# Sequence changes in a minibinder against a Lactococcus putative esterase

The target was a putative esterase from Lactococcus.

Target sequence: MSNYNEILTQIGKKLPQAQVYVMRYYPINTLDFGQDSDEKTVFETRSNEKFQKASDKIEKLAQKHHFHFIDVNDGLSDKDGNLKKELTFDGAHLNPAGYSIVLENLKVYLEE

Starting binder: RRLREAGVLVLIEQPPPPDPDEDVSDETVRAALAIIEAAARGEEPKVASSLLELLRAWLEEKRKSPINIAFLN

A model of the two together, with the target as the first chain:
Amino acid sequence: MSNYNEILTQIGKKLPQAQVYVMRYYPINTLDFGQDSDEKTVFETRSNEKFQKASDKIEKLAQKHHFHFIDVNDGLSDKDGNLKKELTFDGAHLNPAGYSIVLENLKVYLEE
Amino acid sequence: RRLREAGVLVLIEQPPPPDPDEDVSDETVRAALAIIEAAARGEEPKVASSLLELLRAWLEEKRKSPINIAFLN
Repeated sequence: MSNYNEILTQIGKKLPQAQVYVMRYYPINTLDFGQDSDEKTVFETRSNEKFQKASDKIEKLAQKHHFHFIDVNDGLSDKDGNLKKELTFDGAHLNPAGYSIVLENLKVYLEE
Repeated sequence: RRLREAGVLVLIEQPPPPDPDEDVSDETVRAALAIIEAAARGEEPKVASSLLELLRAWLEEKRKSPINIAFLN
């Protein structure tokens, strides 16, 4: 996390008047995707458990820098915690419908 | 309802990194620093992002100025 911390440090140094929002990672879908050999390479080093652990580390870094840490993922996951199939192109990237949900959630933080 | 009016908004939105157990790469740091430096100069980010496009459209609907946005891989 030292490189991630360097980015946050430079934001605070170079943009001292900025309101900074650090986002929790989006979930992924490894259930309906990653069965093809090409897709399998995309998912070899990724899992929702790893993203949650990384997001928890990033949350602590954001708090250290007095930045907002926000979770805009409400409505993105199914009951098993996988990114909904209809909200993604490939299991790892949101499609326009997915991004519309993220924007609506983000508006809540920005309108406060 | 209130929209935050601090002049500069920095949003760190990321696509999933190849391995979330790994730190971001030195290349990612250099790219992020270039974006931060451009924002510090008052320049628009040269970043293709679906979220940035949607956010800009929403801000324009509210008749607000665009805000500088950073992203992180």

All structures and outcomes were computed rather than measured, with each change judged by how a predictive model rated the interface.

## Step 1: Asn68→Pro + Ile69→Lys

Binder residues Asn68 and Ile69, in the second strand, made no lasting contact with the target. With these substitutions, predicted binding went down sharply, and the starting design remained the running best.

Neither new residue reached the target, while binder Val10 lost target Ile11 and binder Val24 no longer rested against target Asn3. The effect may have been indirect, through a disturbed binder fold.

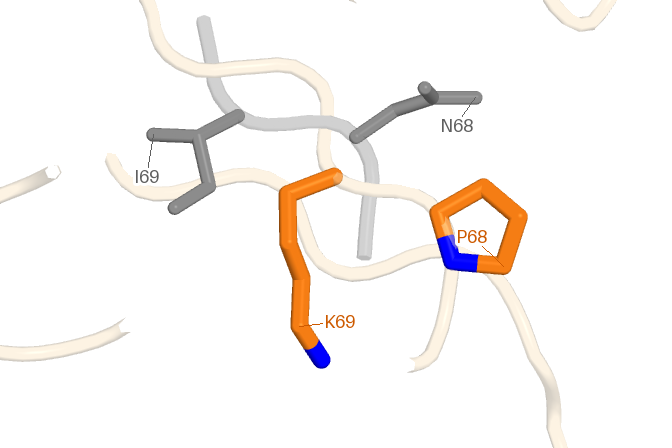
Asn68→Pro + Ile69→Lys, with old side chains gray and new ones orange; target residues, blue in these close-ups, are too distant to appear here. Only one of the repeated predictions is pictured each time, with dashes for its possible hydrogen bonds; some don't hold up in repeat predictions, and the text doesn't count them.

## Step 2: Asn68→Pro + Ala70→Val

Ala70 shared the binder's second strand with Asn68 and likewise had no stable target contact. The pair yielded a binder predicted to grip about as firmly as the running best, and was not kept.

The binder settled into a different position. Pro68 formed backbone hydrogen bonds with target Gln19, and Val70 with target Gln19 and Tyr21, while binder Val8 lost its pairing. One strand pairing had apparently been traded for another.

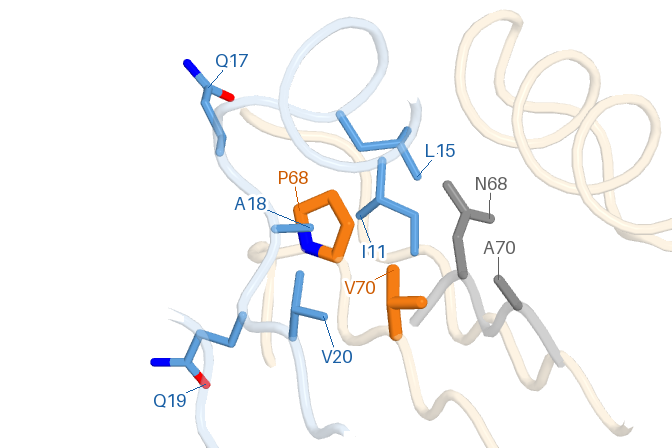
Asn68→Pro + Ala70→Val near target Ala18, Gln19 and Val20, with the old binder superimposed on the new pose.

## Step 3: Leu9→Lys + Pro16→Ile

Leu9, in the binder's first strand, lay against target Tyr21 and Leu110. Pro16, in the following loop, touched target Phe51 and Ala92 and hydrogen-bonded through its backbone to Arg46. Here the substitutions kept predicted binding roughly steady and were set aside.

Lys9 still met target Tyr21, probably through its hydrocarbon stem, and added a hydrogen bond to Gln19. Ile16 exchanged target Phe51 for His93. Gains and losses may have balanced.

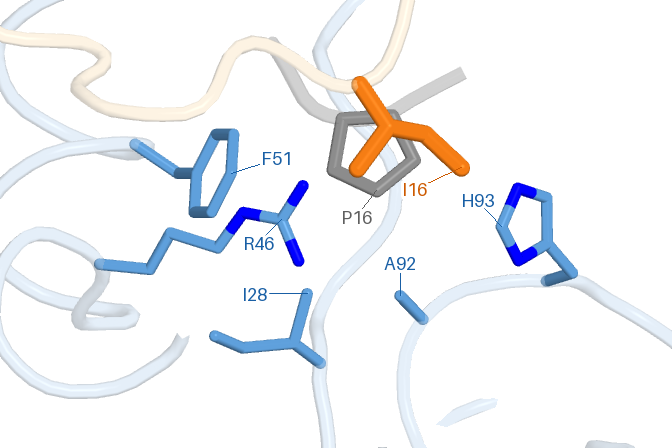
Pro16→Ile among target Arg46, Phe51, Ala92 and His93.

## Step 4: Arg1→Asn + Ala32→Trp

The binder's terminal Arg1 touched target Glu111, and Ala32, in its first helix, touched target Ile7. In terms of predicted binding, the pair was an improvement, and it became the running best.

Asn1 made no persistent contact, but Trp32 spanned target Tyr4 and Ile7. Its broad ring plausibly covered hydrophobic surface beyond alanine's reach. Binder Arg2 also gained contacts with target Gln19 and His68, so the credit could not be assigned to one residue.

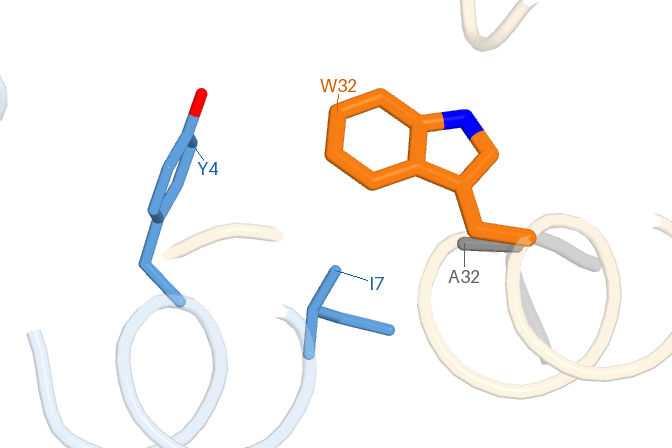
Ala32→Trp beside target Tyr4 and Ile7.

## Step 5: Asp21→Asn + Leu51→Val

Binder loop residue Asp21 formed a salt bridge with target Lys50. Leu51, in the second helix, nestled against target Met23, Tyr99 and Val102. Introduced together, the substitutions were a large setback for predicted binding and were discarded.

Uncharged Asn21 only grazed target Lys50, and Val51 retained just Tyr99. The shorter valine probably underfilled a hydrophobic patch, though the lost charge pairing may also have contributed.

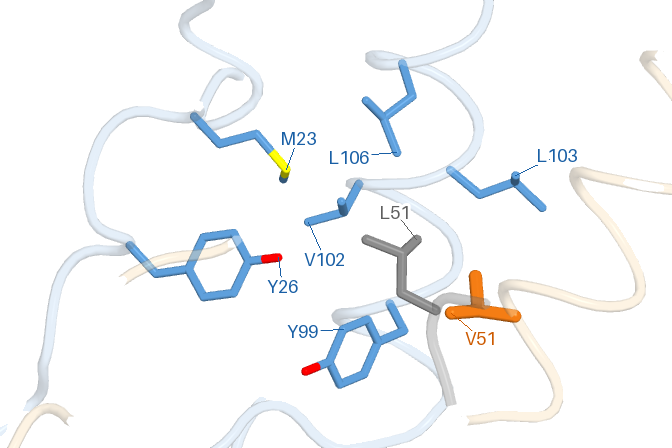
Leu51→Val near target Met23, Tyr99 and Val102.

## Step 6: Ile12→Val + Trp32→Ala

Binder Ile12 paired its backbone with target Tyr21 and Met23 and touched Val22, while Trp32 covered target Tyr4 and Ile7. Predicted binding went down with these substitutions, leaving the running best unchanged.

Val12 preserved the strand contacts, but Ala32 could not reach target Tyr4. The missing aromatic ring was the more visible explanation.

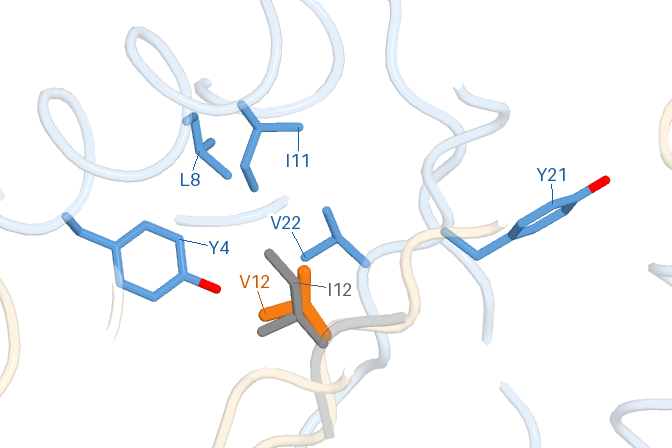
Ile12→Val near target Ile11, Tyr21 and Val22.

## Step 7: Arg2→Glu + Ser50→Leu

Binder Arg2 touched target Gln19, hydrogen-bonded to His68 and formed a salt bridge with Glu112. Ser50, in the binder's second helix, touched target Tyr99. The resulting binder was predicted to grip less firmly than the running best and was dropped.

Leu50 added target Pro96, but Glu2 disengaged. A negative charge near the target's acidic C-terminus may have been repelled.

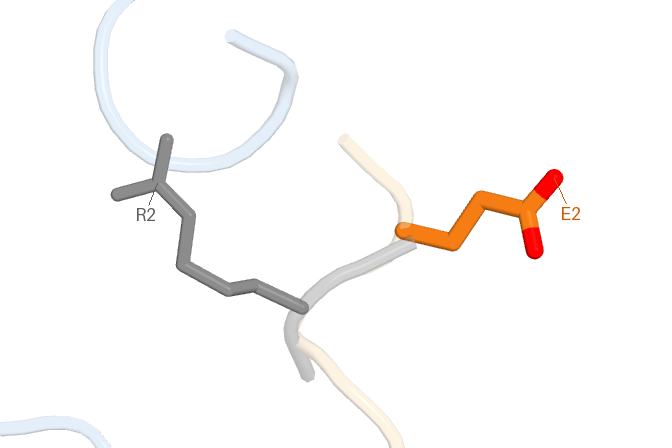
Arg2→Glu, with the old binder superimposed on the new pose and no target residue near enough to draw.

## Step 8: Leu33→Met + Leu72→Phe

Leu33, in the binder's first helix, rested against target Ile7 and Gln10. Leu72, in its second strand, only brushed target Ile7 and Ile11. Here the substitutions lowered predicted binding and were not kept.

Met33 had the same partners as leucine, and Phe72 settled against target Ile11. Binder Arg2 lost its salt bridge, but the contacts at the substituted positions did not explain the decline.

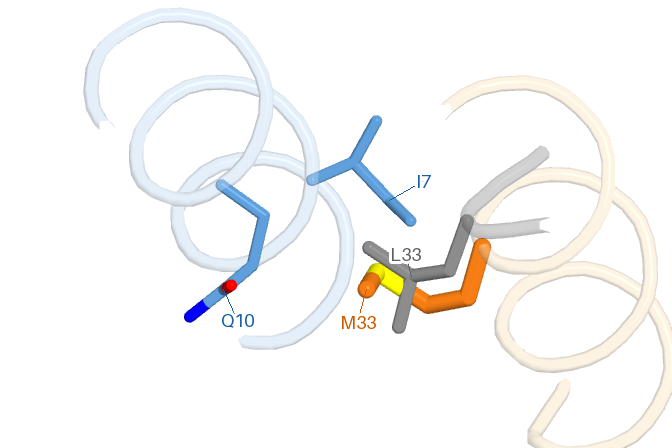
Leu33→Met beside target Ile7 and Gln10.

## Step 9: Asp21→Tyr + Trp58→Gln

Binder Asp21 was charge-paired with target Lys50, and Trp58, in the second helix, lay across target Lys107, Leu110 and Glu111. In terms of predicted binding, this pair fell far below the running best and was discarded.

Tyr21 of the binder touched target Lys50 and Lys53 without a salt bridge. Gln58 reached target Leu103 and hydrogen-bonded to Lys107, but lost Leu110 and Glu111. A polar amide probably substituted poorly for the ring's broad coverage.

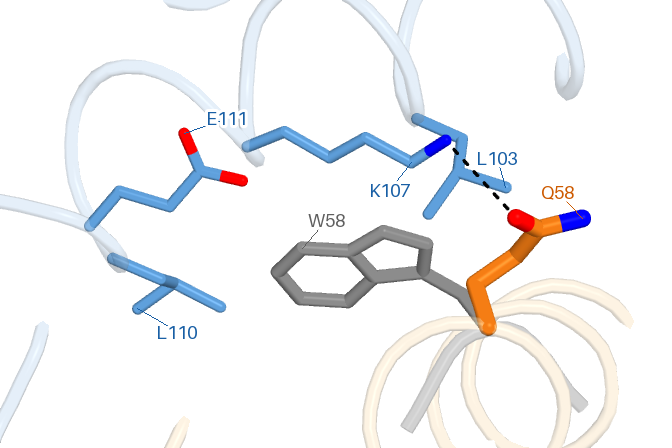
Trp58→Gln near target Leu103, Lys107, Leu110 and Glu111.

## Step 10: Ile12→Val + Pro20→Asp

Binder Ile12 paired with the target strand and touched its Val22. Loop residue Pro20 sat against target Arg46, Lys50 and Phe51. Introduced into this binder, the substitutions were a setback for predicted binding and were not retained.

Val12 kept the pairing and added target Tyr4. Asp20 formed a salt bridge with target Lys50 but lost Arg46 and Phe51. Proline's rigidity and nonpolar ring may have been worth more than the new charge, although valine could have contributed.

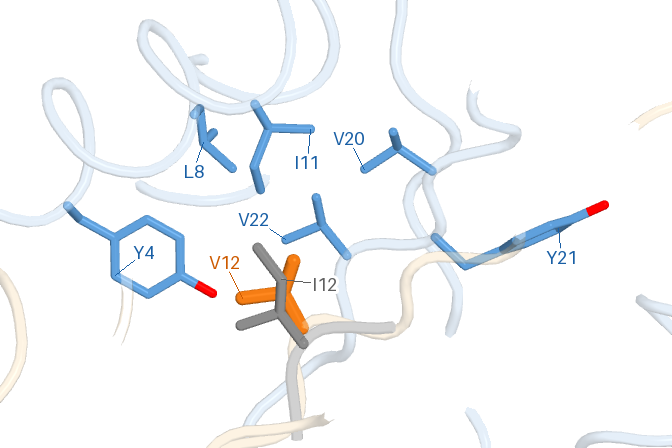
Ile12→Val near target Tyr4, Val20, Tyr21 and Val22.

## Step 11: Glu13→Arg + Asp23→Lys

Glu13, ending the binder's first strand, touched target Met23 and hydrogen-bonded to Tyr26 and Tyr99. Loop residue Asp23 hydrogen-bonded to the target backbone from Met1 to Tyr4. With both charges reversed, predicted binding went down, and the running best stood.

Arg13 merely skimmed target Met23 and Tyr25, and Lys23 only touched target Asn3. Neither new side chain could accept hydrogen bonds from tyrosine hydroxyls or backbone amides, a likely reason for the loss.

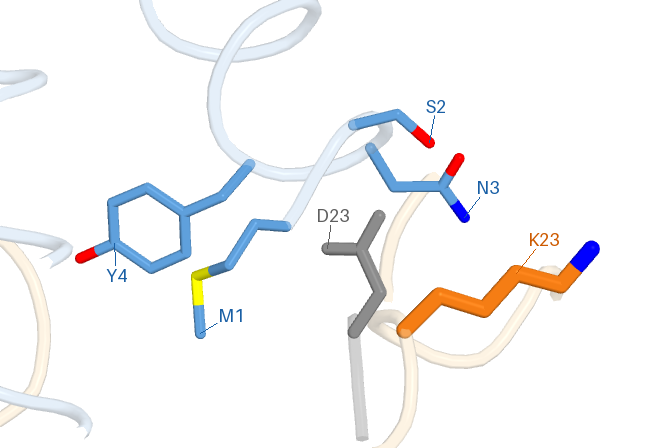
Asp23→Lys beside target Met1, Ser2, Asn3 and Tyr4.

## Step 12: Leu9→Asp + Pro20→Lys

Binder Leu9 touched target Tyr21, and Pro20 met target Arg46, Lys50 and Phe51. The substitutions yielded a binder expected to grip less firmly than the running best, and were dropped.

Neither new residue held a target contact. Aspartate lacked the hydrocarbon stem that had seemingly let Lys9 meet the tyrosine, and Lys20 may have been repelled by the target's Arg46 and Lys50.

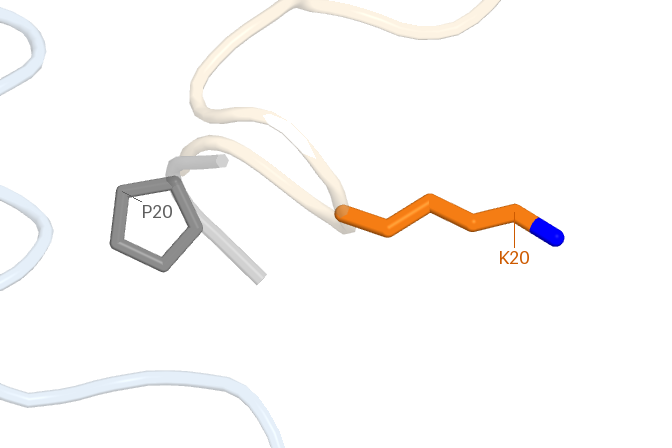
Pro20→Lys, with the old binder superimposed on the new pose and no target residue within drawing range.

## Step 13: Leu3→Met + Gln14→Glu

Leu3, in the binder's N-terminal loop, touched target Leu110. Gln14, just past the first strand, lay against target Tyr4 and Tyr25 and hydrogen-bonded to Tyr4 and the Met23 backbone. Here the substitutions greatly lowered predicted binding and were discarded.

Met3 lost contact, and Glu14 only brushed the target tyrosines. Glutamate matches glutamine in shape but is charged and lacks its hydrogen-bond donor, which probably suited this site poorly.

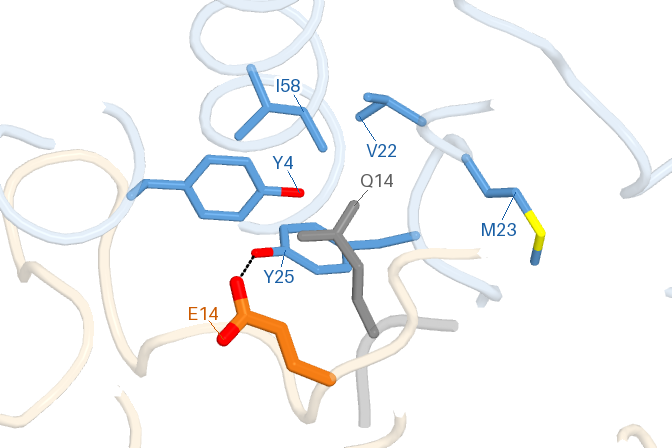
Gln14→Glu near target Tyr4, Met23 and Tyr25.

## Step 14: Leu3→Tyr + Trp58→His

Binder Leu3 and Trp58 both touched target Leu110, with Trp58 also covering Lys107 and Glu111. In terms of predicted binding, the pair was a step backward from the running best and was not kept.

Tyr3 still met target Leu110, but His58 retained only Lys107. Like glutamine, histidine seemed too small and polar to span this face of the target helix.

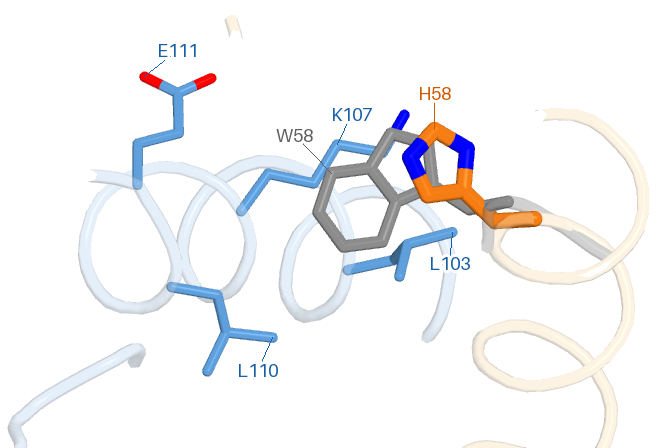
Trp58→His near target Lys107, Leu110 and Glu111.

## Step 15: Trp32→Leu + Ala40→Trp

In the binder's first helix, Trp32 covered target Tyr4 and Ile7, and Ala40 touched target Lys14. Introduced together, the substitutions were a major setback for predicted binding and were dropped.

Leu32 lost target Tyr4, while Trp40 found no partner beyond Lys14. Hydrophobicity alone seemed insufficient at position 32, though the bulk at position 40 may also have hurt.

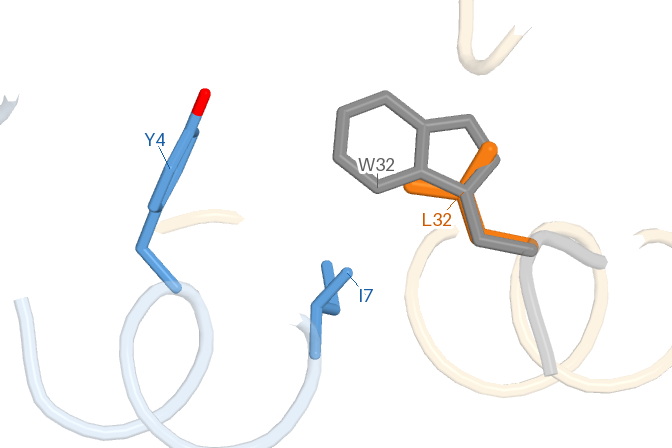
Trp32→Leu beside target Tyr4 and Ile7.

## Step 16: Leu11→Asn + Gln14→Tyr

Leu11, in the binder's first strand, lay against target Tyr21, Met23 and Leu106. Binder Gln14 engaged target Tyr4, Tyr25 and the Met23 backbone. With these substitutions, predicted binding fell steeply, and the running best stood.

The binder was repositioned, and neither new residue maintained a target contact. Asparagine probably suited the hydrophobic site poorly, and tyrosine may have been too bulky to reproduce glutamine's hydrogen bonds.

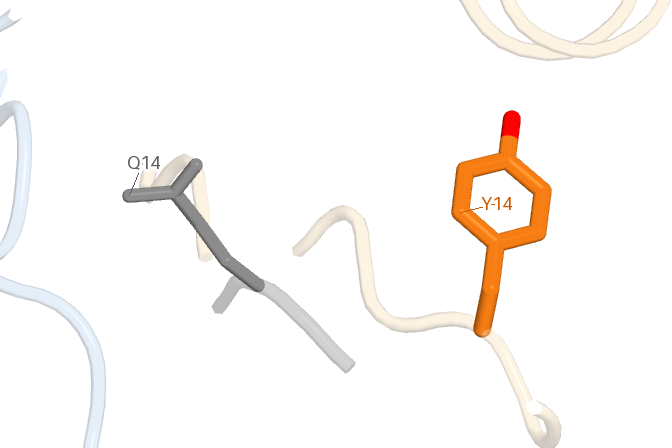
Gln14→Tyr, with the old binder superimposed on the new pose and no target residue close enough to show.

## Step 17: Arg2→Asn + Asp23→Asn

Binder Arg2 engaged target Gln19, His68 and Glu112, and Asp23 hydrogen-bonded along the target's N-terminal backbone. The pair yielded a binder predicted to grip more firmly, which became the running best.

Asn2 kept target Gln19 and hydrogen-bonded to Tyr21, while Asn23 bonded only to the target's Met1 backbone. Binder Leu51 gained target Leu103, and the loop's backbone bond to target Arg46 passed from Pro16 to Pro18. These contacts did not clearly explain the gain, but neither original charge appeared essential.

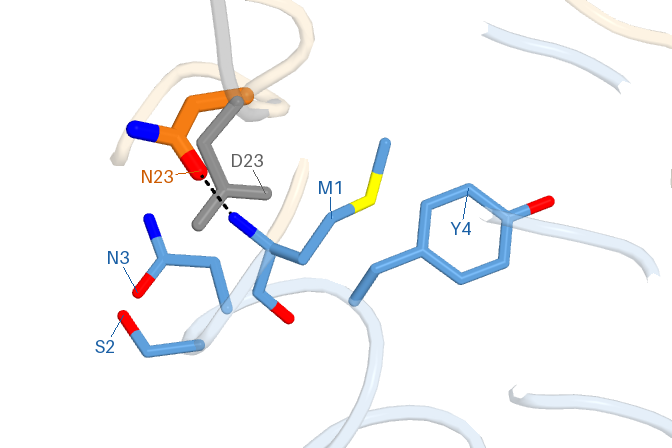
Asp23→Asn beside target Met1, Ser2, Asn3 and Tyr4.

## Step 18: Asn2→Arg + Ile12→Gln

Binder Asn2 met target Gln19 and Tyr21, while Ile12 paired with the target's Tyr21 and Met23 backbone and touched Val22. Here the substitutions sharply lowered predicted binding and were discarded.

The binder moved, leaving Arg2 without a partner and Gln12 hydrogen-bonded to target Tyr26. Strand pairing was lost at binder positions 8 and 12. Because arginine had been accommodated earlier, losing the branched, strand-favoring isoleucine was the likelier cause.

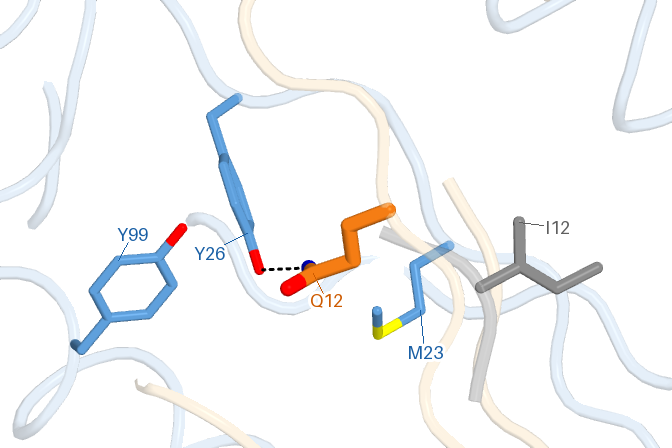
Ile12→Gln near target Met23, Tyr26 and Tyr99, with the old binder superimposed on the new pose.

## Step 19: Val8→Ile + Trp32→Ala

Val8, in the binder's first strand, touched target Ala18 and paired with the Gln19 backbone. Binder Trp32 covered target Tyr4 and Ile7. In terms of predicted binding, the pair was a large step backward and was not kept.

Ile8 preserved valine's contacts, whereas Ala32 again lost target Tyr4. This pointed to the tryptophan once more, although it was never changed alone.

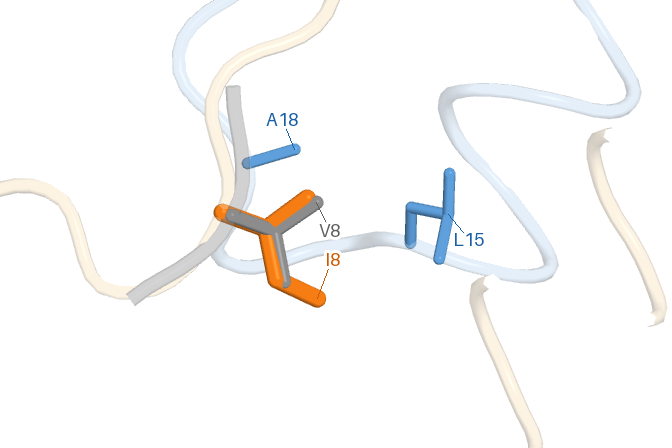
Val8→Ile beside target Leu15 and Ala18.

## The best design

The best design came from step 17 and carried Arg1→Asn + Arg2→Asn + Asp23→Asn + Ala32→Trp. Its predicted binding was far better than the starting design's, and its interface was modelled with confidence.

Final binder: NNLREAGVLVLIEQPPPPDPDENVSDETVRAWLAIIEAAARGEEPKVASSLLELLRAWLEEKRKSPINIAFLN

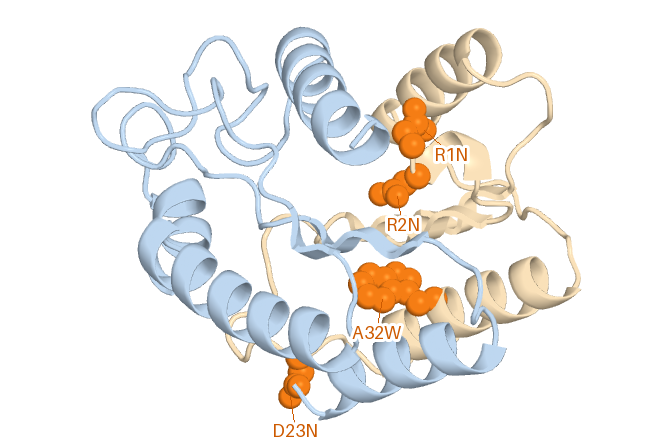
The final complex, with the target pale blue, the binder pale orange and side chains differing from the start as orange spheres.

## What this target wants from a binder

Substitutions always came in pairs, so preferences at single positions remain inferences. The predictions favored a binder strand, residues 8 to 13, paired with target Gln19, Tyr21 and Met23. They favored hydrophobic side chains at binder positions 11 and 12, followed by Glu13 to hydrogen-bond with target Tyr26 and Tyr99, and Gln14 with target Tyr4 and the Met23 backbone.

On the binder's helices, the predictions favored large nonpolar side chains: Trp32 over target Tyr4 and Ile7, Leu51 against target Met23, Tyr99, Val102 and Leu103, and Trp58 across target Lys107, Leu110 and Glu111. In the loops, they favored keeping Pro20 near target Arg46, with neutral asparagines at binder positions 2 and 23. Both designs replacing Asp21 fared much worse, though its salt bridge was absent from the final model.

The predictions argued against shrinking binder positions 32, 51 or 58, making 11 or 12 polar, replacing Gln14, or reversing the charges at 2, 13 and 23.